# Side-chain swaps in a minibinder against a HicB-like antitoxin

The target was a HicB-like antitoxin domain from a bacterial protein: MLPFEVHLFYSEEDEGFIATVHELAGCSAFGKTAEEALKEVEVAAKLWIQAAKKEKREIPEPIMSKKFSGKFALRMPKELHRELERESKEQGVSLNQWILFKLAYEKPIPIFKKRRAA

The starting design was a helical minibinder of 94 residues: SLKEDKEALDLVLSFIMLGSDARDHPELVQELMSLLRKGMKKYSGSKAYKIYLKYEKEALKEIKKAKTLRRKWFAFMVMLHRIAQEVIKEIEKQ

Computed backbone of the complex, before any changes:
């Protein structure tokens, strides 16, 4: 069983399934069935790791095996800190809640330089 | 020979890493194919070379019909992994 994230999709061009390993760039396999592609990608991952070791490359850590506490220390420019504090006060939420809102909110449309006076 | 097959395998494994490095530069696939072809000629009498020629031929068909550079890069990477797998099987038979 692979500890890495596997992506599987059907390719009309190849008339079959392609499996890729997210953490291992270029680690790919083809199969006429999804089961075949998944079996072959496991073999490909072993070969990728063998190649990386031969070339003395670091093996990426599987993203799904990483533990997250949900806590970390953030450093930022003092001007940004001040702005976020002001904004959070205006919104009636804690600084932490305000930062979480900004990070979790997907940017809907970049409006950079589209608001010219024309 | 077994020595040639093992050296060819090492070359293919090196190209798996080169292809991985080119993830964000899929336009390099044609150059990587050319470099691989040059390197593999040193083993032209080996079973590994016959395996390489088979899968290169298949990959070139997929690359020709691929509509995007990303798909060409995928075809190249699949070719490399397939060649390595089959050369390993051949080495294990000897």
């Amino acid at each position: 069983m692979l500890p890495f994230e596997v992506h599987l999709f059907y390719s009309e061009e190849d008339e079959g399934f392609i499996a890729t390993v997210h953490e291992l760039a270029g680690c790919s396999a083809f199969g006429k069935t999804a089961e075949e592609a998944l079996k072959e990608v496991e073999v490909a991952a072993k070969l990728w790791i063998q190649a990386a070791k031969k070339e003395k490359r670091e093996i990426p850590e599987p993203i799904m095996s990483k533990k997250f506490s949900g806590k970390f220390a953030l450093r930022m420019p003092k001007e940004l800190h001040r702005e976020l504090e002001r904004e959070s006060k205006e919104q009636g939420v804690s600084l932490n809640q305000w930062i979480l809102f900004k990070l979790a909110y997907e940017k809907p449309i970049p409006i950079f330089k589209k608001r010219r006076a024309a | 020979s077994l020595k040639e097959d093992k050296e060819a395998l090492d070359l293919v494994l090196s190209f798996i890493m080169l292809g991985s490095d080119a993830r964000d530069h899929p336009e390099l696939v044609q150059e990587l194919m050319s470099l691989l072809r040059k390197g593999m000629k040193k083993y032209s009498g080996s079973k590994a070379y016959k395996i390489y020629l088979k899968y290169e031929k298949e990959a070139l068909k997929e690359i020709k019909k691929a509509k995007t550079l990303r798909r060409k890069w995928f075809a190249f990477m699949v070719m490399l992994h397939r060649i390595a797998q089959e050369v390993i099987k051949e080495i294990e038979k000897q």

The site combined a helical face of the target, running from E40 to E55, with strands around I18 and S28 to F30, the A25/G26 loop and an acidic patch at E13 and D14. Binder helix 1 lay along target A51, W48 and their neighbors, while helix 4 stretched from the acidic patch to target L47. Each step was compared with the running best. All structures and outcomes here were computed, and none was confirmed by experiment.

## Step 1: K67E and I88V

Swapping K67E and I88V together left predicted binding about the same. In a binder loop, K67 had only grazed target E13, and the glutamate put a like charge near it. On helix 4, the shorter V88 kept little of the isoleucine's packing against target L47. Neither change looked helpful, so both contacts were probably peripheral. The starting design remained the running best.

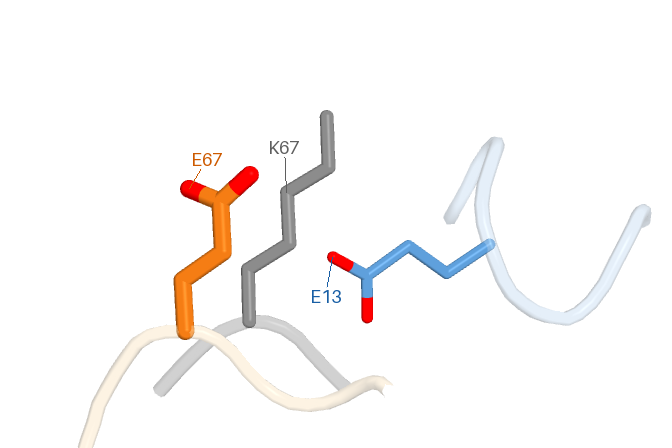
K67E beside target E13, with the old side chain in gray, the new one in orange and target residues in blue. Only one of the repeated predictions is pictured each time, with dashes for its possible hydrogen bonds; the description keeps to bonds found in a majority of the models.

## Step 2: W73H and E86D

With W73H and E86D, both on helix 4, the design was predicted to bind better. W73 had rested on target A25 and G26, whereas the smaller histidine just brushed G26. Position 86 had no stable target contact either way. Meanwhile, binder F74 moved from target T20 onto I18 and S28, and binder R71 packed against E13. Removing the bulky indole may have let the helix settle differently, although neither swap was tested alone. Both were carried forward.

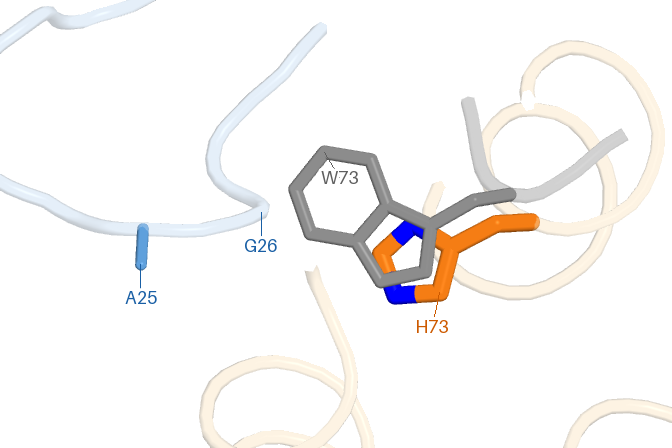
W73H next to target A25 and G26.

## Step 3: D21W

D21W underperformed in silico by a wide margin. The helix 1 aspartate had formed a salt bridge with target R57, and tryptophan found no lasting contact in its place. This suggested that a small, charge-matched residue was worth much more here than added hydrophobic surface. D21 stayed.

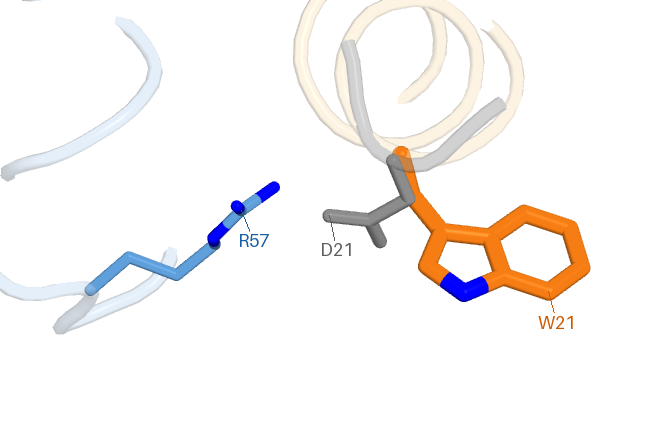
D21W and target R57.

## Step 4: R23K

R23K made no appreciable difference to predicted binding. In the loop after helix 1, either residue lay against target A25. Both offer a long aliphatic stem with a positive tip, which plausibly made them interchangeable. The running best kept R23.

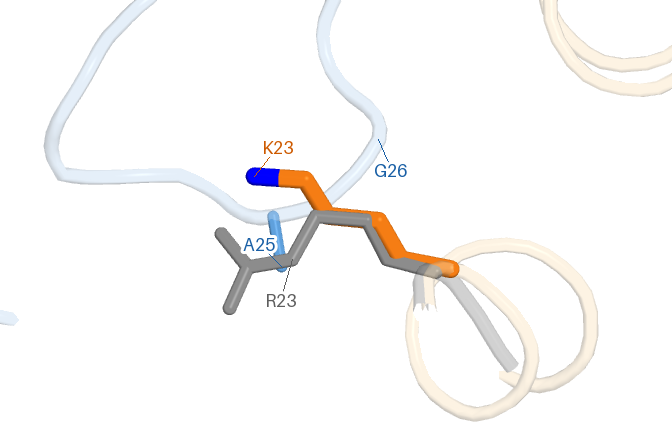
R23K near target A25 and G26.

## Step 5: S20R and D21F

The pair S20R and D21F brought a large predicted loss and was dropped. Binder S20 had nestled against target A25 and W48, hydrogen bonding to the former's backbone and to the latter, while D21 paired with R57. The variant could not be placed reliably, so its contacts were unknown. Removing the aspartate's charge, as in step 3, could have been enough, though arginine may also have crowded the serine's niche.

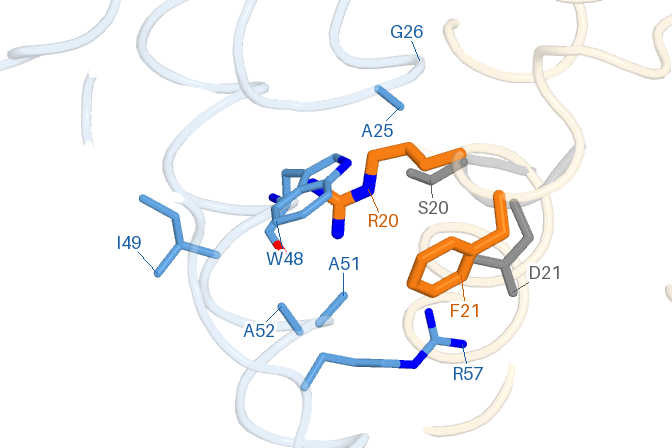
S20R and D21F, laid onto the earlier design's pose, near target A25, W48 and R57.

## Step 6: L13F

Predicted binding held roughly level with L13F. On helix 1, phenylalanine covered the same target residues as leucine: Q50, A51 and K54. The surface apparently had room for a ring but offered it nothing extra, and L13 was retained.

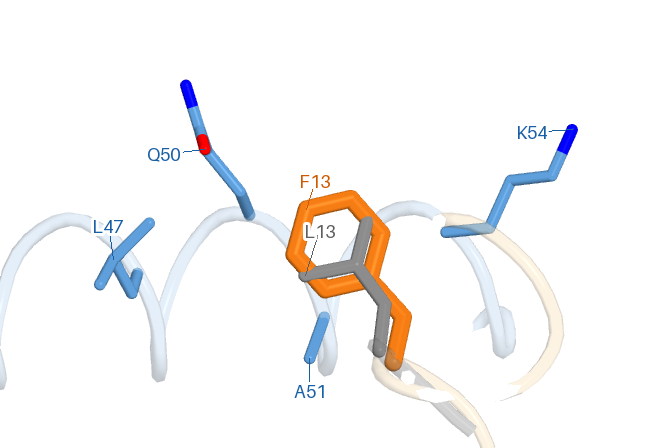
L13F against target L47, Q50, A51 and K54.

## Step 7: K41E and V78F

K41E with V78F produced a predicted gain. Position 41, on helix 2, made no steady target contact with either charge. On helix 4, V78 had only skimmed target S28, and F78 had no consistent partner. Elsewhere, binder R23 gained packing on target G26 and H81 on V43, while S20 lost its packing on A25. The swapped residues' own contacts did not explain the gain, and neither could be credited alone. Both joined the running best.

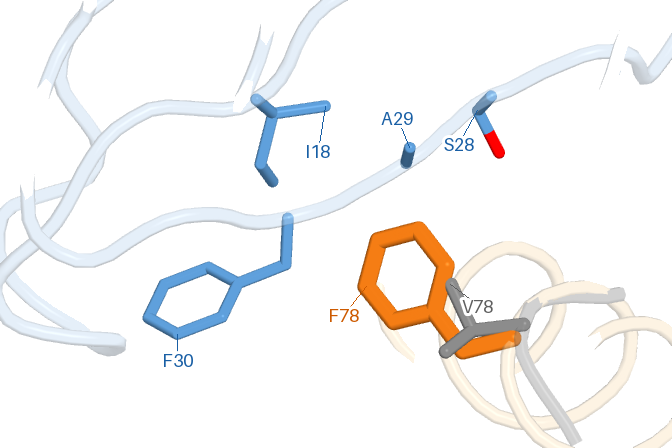
V78F near target I18, S28, A29 and F30.

## Step 8: F74L

F74L was predicted to bind worse. The helix 4 phenylalanine had spanned target I18 and S28, but leucine reached only I18. The recently gained contacts of binder R23 and H81 also disappeared. A broad, flat ring seemed to cover the strand surface better than a branched aliphatic group, so F74 stayed.

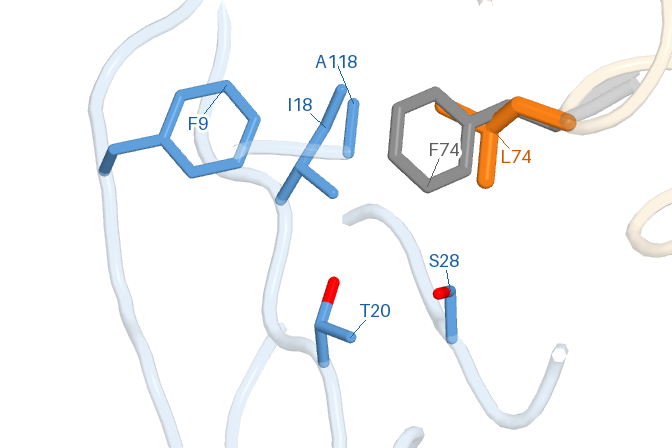
F74L beside target I18, T20 and S28.

## Step 9: S14L and R70G

Predicted binding was weaker with S14L and R70G. On helix 1, leucine replaced the serine's hydrogen bond to target E55 with simple packing. Position 70 had no stable contact before or after, but glycine could have loosened helix 4. Binder S20 regained target A25, while R23, R71 and H81 lost packing on G26, D14 and V43, respectively. Either swap might have been responsible, and neither was kept.

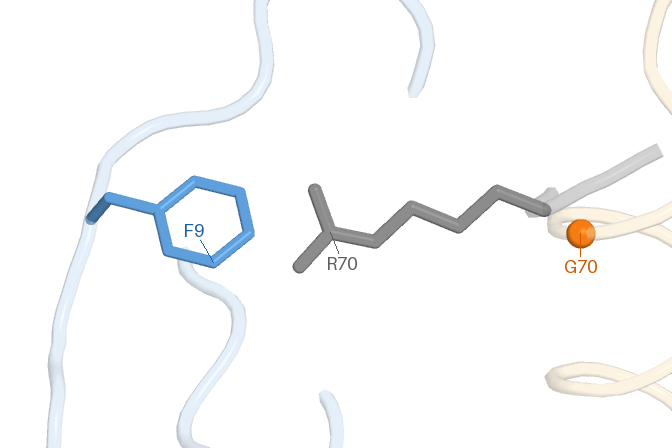
R70G with target F9.

## Step 10: A66T

A66T neither outperformed nor underperformed the running best in silico. This binder loop position went from no steady contact to a glancing one with target E13, presumably too slight to matter. Alanine was retained.

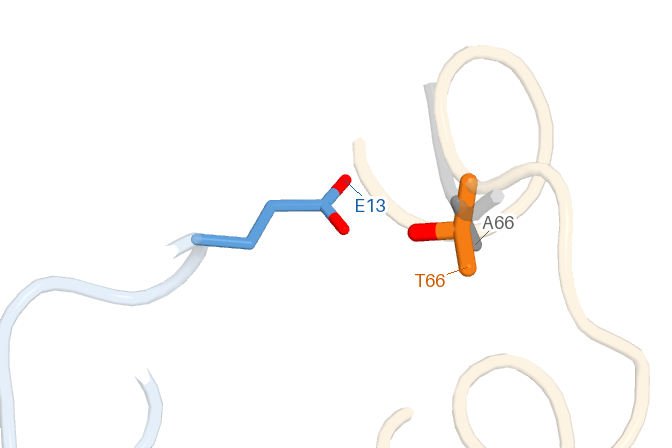
A66T near target E13.

## Step 11: I16Y and M17W

Combining I16Y and M17W made predicted binding much weaker. On helix 1, I16 had packed against target L47 and A51. Tyrosine instead touched L47 and W48 and hydrogen bonded to the backbone of A44. W17 met the same target residues as methionine (W48, A51, A52, E55 and R57), and binder S20 gained a hydrogen bond to the G26 backbone.

Those contacts did not account for the loss. One possibility was that neighboring bulky rings fitted this helical face less comfortably than the aliphatic originals. The pair was discarded.

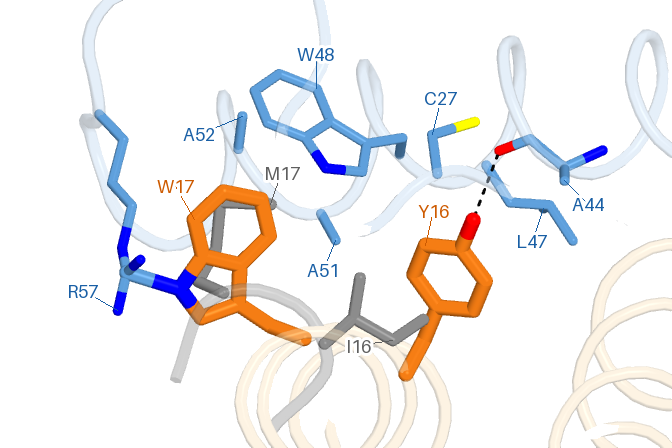
I16Y and M17W against target A44, L47, W48, A51 and R57.

## Step 12: R71E and F74L

A large predicted loss followed R71E and F74L, leaving the running best unchanged. Binder R71 had leaned on target D14, and F74 on I18 and S28, but the variant had no dependable binding pose. Since F74L alone had cost less, the glutamate probably added to the damage, perhaps through repulsion from target E13 and D14.

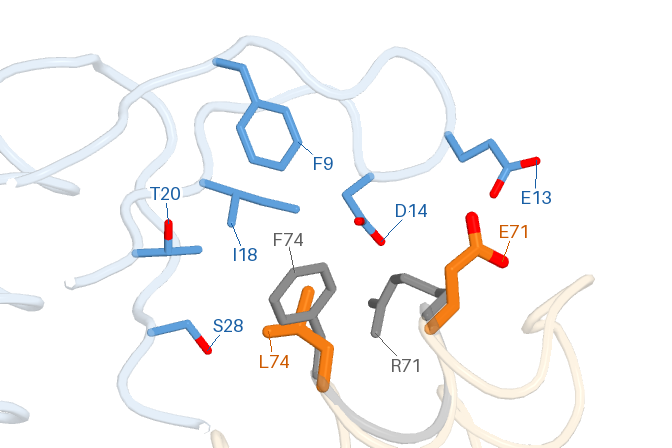
R71E and F74L near target E13, D14, I18 and S28.

## Step 13: R70Q

R70Q was essentially neutral in silico and was not adopted. Neither side chain held a target contact from this helix 4 position. The charge therefore seemed dispensable in this design, hinting that the loss in step 9 came from glycine itself or from S14L.

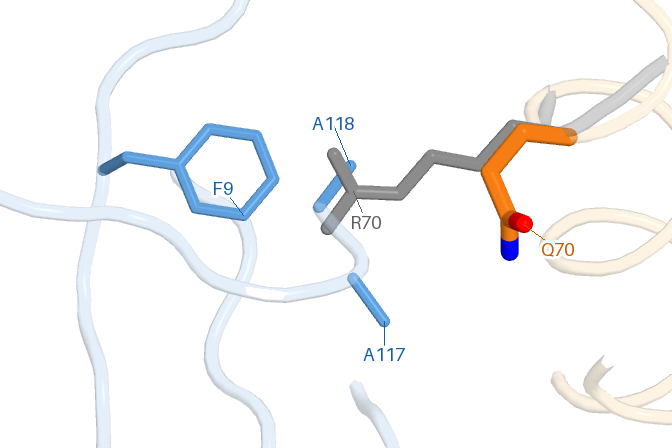
R70Q with target F9, A117 and A118.

## Step 14: R71Y

R71Y outperformed the running best in silico and replaced it. Arginine had packed on target D14, whereas tyrosine lay against F30, and binder H81 lost its contact with V43. In the new model, binder F74 also extended across target A29 and F30, and R70 hydrogen bonded to S11. Aromatic packing on F30 likely suited position 71 better than leaning on the acidic patch. Read alongside step 12, this suggested that a positive charge was unnecessary there, even if a negative one was unwelcome.

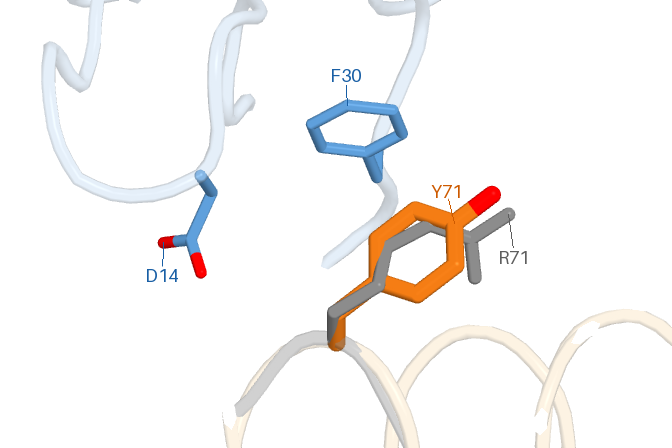
R71Y with target D14 and F30, with the old binder laid onto the new pose.

## Step 15: F74V

With F74V, the design was predicted to bind far worse. Phenylalanine had covered target I18, S28, A29 and F30, while valine kept only S28. Binder R70 lost its hydrogen bond to S11, and helix 1 contacts shifted, with I16 moving from target L47 to W48 and S14 bonding to E55. As with leucine, the likely problem was too little side chain to cover the strands. Valine's poor helix propensity may have compounded it. F74 stayed.

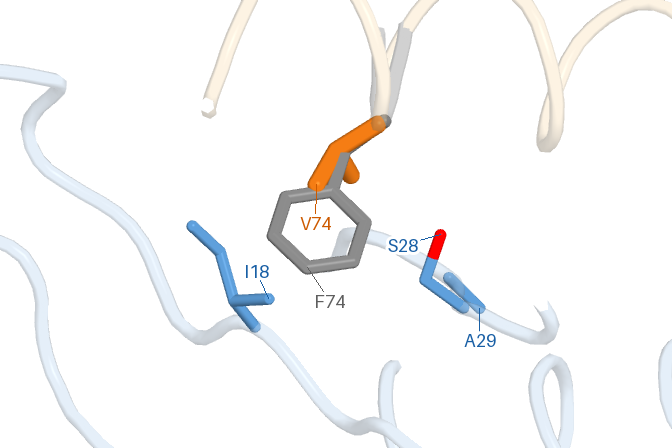
F74V by target I18, S28 and A29, with the old binder laid onto the new pose.

## Step 16: F74V and R82F

F74V paired with R82F fell far below the running best in predicted binding and was set aside. V74 scarcely reached target S28, and F82, also on helix 4, gave up the arginine's salt bridge to E40 without finding another partner. The bridge between binder D10 and target K54 vanished too. F74V had already caused a large loss alone, so the separate cost of R82F remained unclear.

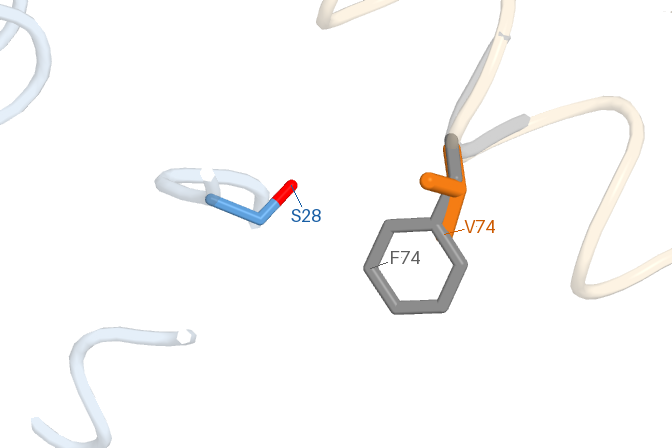
F74V near target S28, with the old binder laid onto the new pose.

## Step 17: L13Y and I16Y

L13Y and I16Y together gave a large predicted loss and were not kept. Binder L13 had packed on target Q50 and A51, and I16 on L47, but the variant yielded no trustworthy pose. Position 13 had tolerated phenylalanine earlier, and I16Y had also featured in step 11. That made tyrosine at 16 the likelier cause, though it was never tested alone.

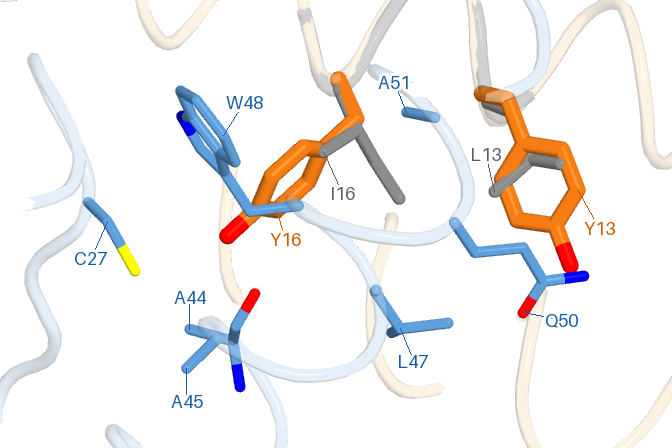
L13Y and I16Y, laid onto the earlier design's pose, near target L47, W48, Q50 and A51.

## The overall best design

The best design came from step 14 and carried K41E, R71Y, W73H, V78F and E86D: SLKEDKEALDLVLSFIMLGSDARDHPELVQELMSLLRKGMEKYSGSKAYKIYLKYEKEALKEIKKAKTLRYKHFAFMFMLHRIAQDVIKEIEKQ

It was predicted to bind far better than the start, with a confidently modelled interface.

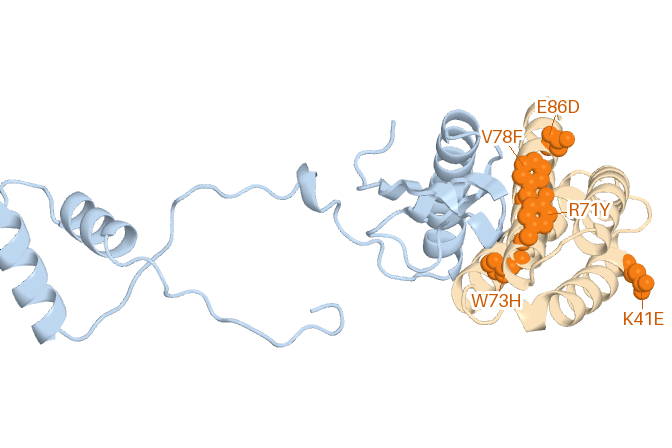
The final complex, with the target in pale blue, the binder in pale orange and side chains that differ from the start as orange spheres.

## What this target wants from a binder

The predictions favored aromatic side chains where helix 4 met the target's strands: F74 across I18 and S28 to F30, and Y71 on F30. Along the target's helical face, they favored keeping aliphatic I16 on L47 and M17 around W48 and A51, with either leucine or phenylalanine at binder position 13. H73 and F78 belonged to favorable pairs, but their individual value was unresolved.

The best-supported charge pairing was binder D21 with target R57. The final model also paired binder D10 with K54, K67 with E15, R70 with D14 and R82 with E40, while binder H81, A84 and Q85 covered the target's V43 to L47 stretch.

The predictions argued most clearly against shrinking F74 or replacing D21 with an aromatic residue. On the weaker evidence of paired swaps, they also disfavored an acid at binder position 71 and extra bulk at 16, 17 or 20.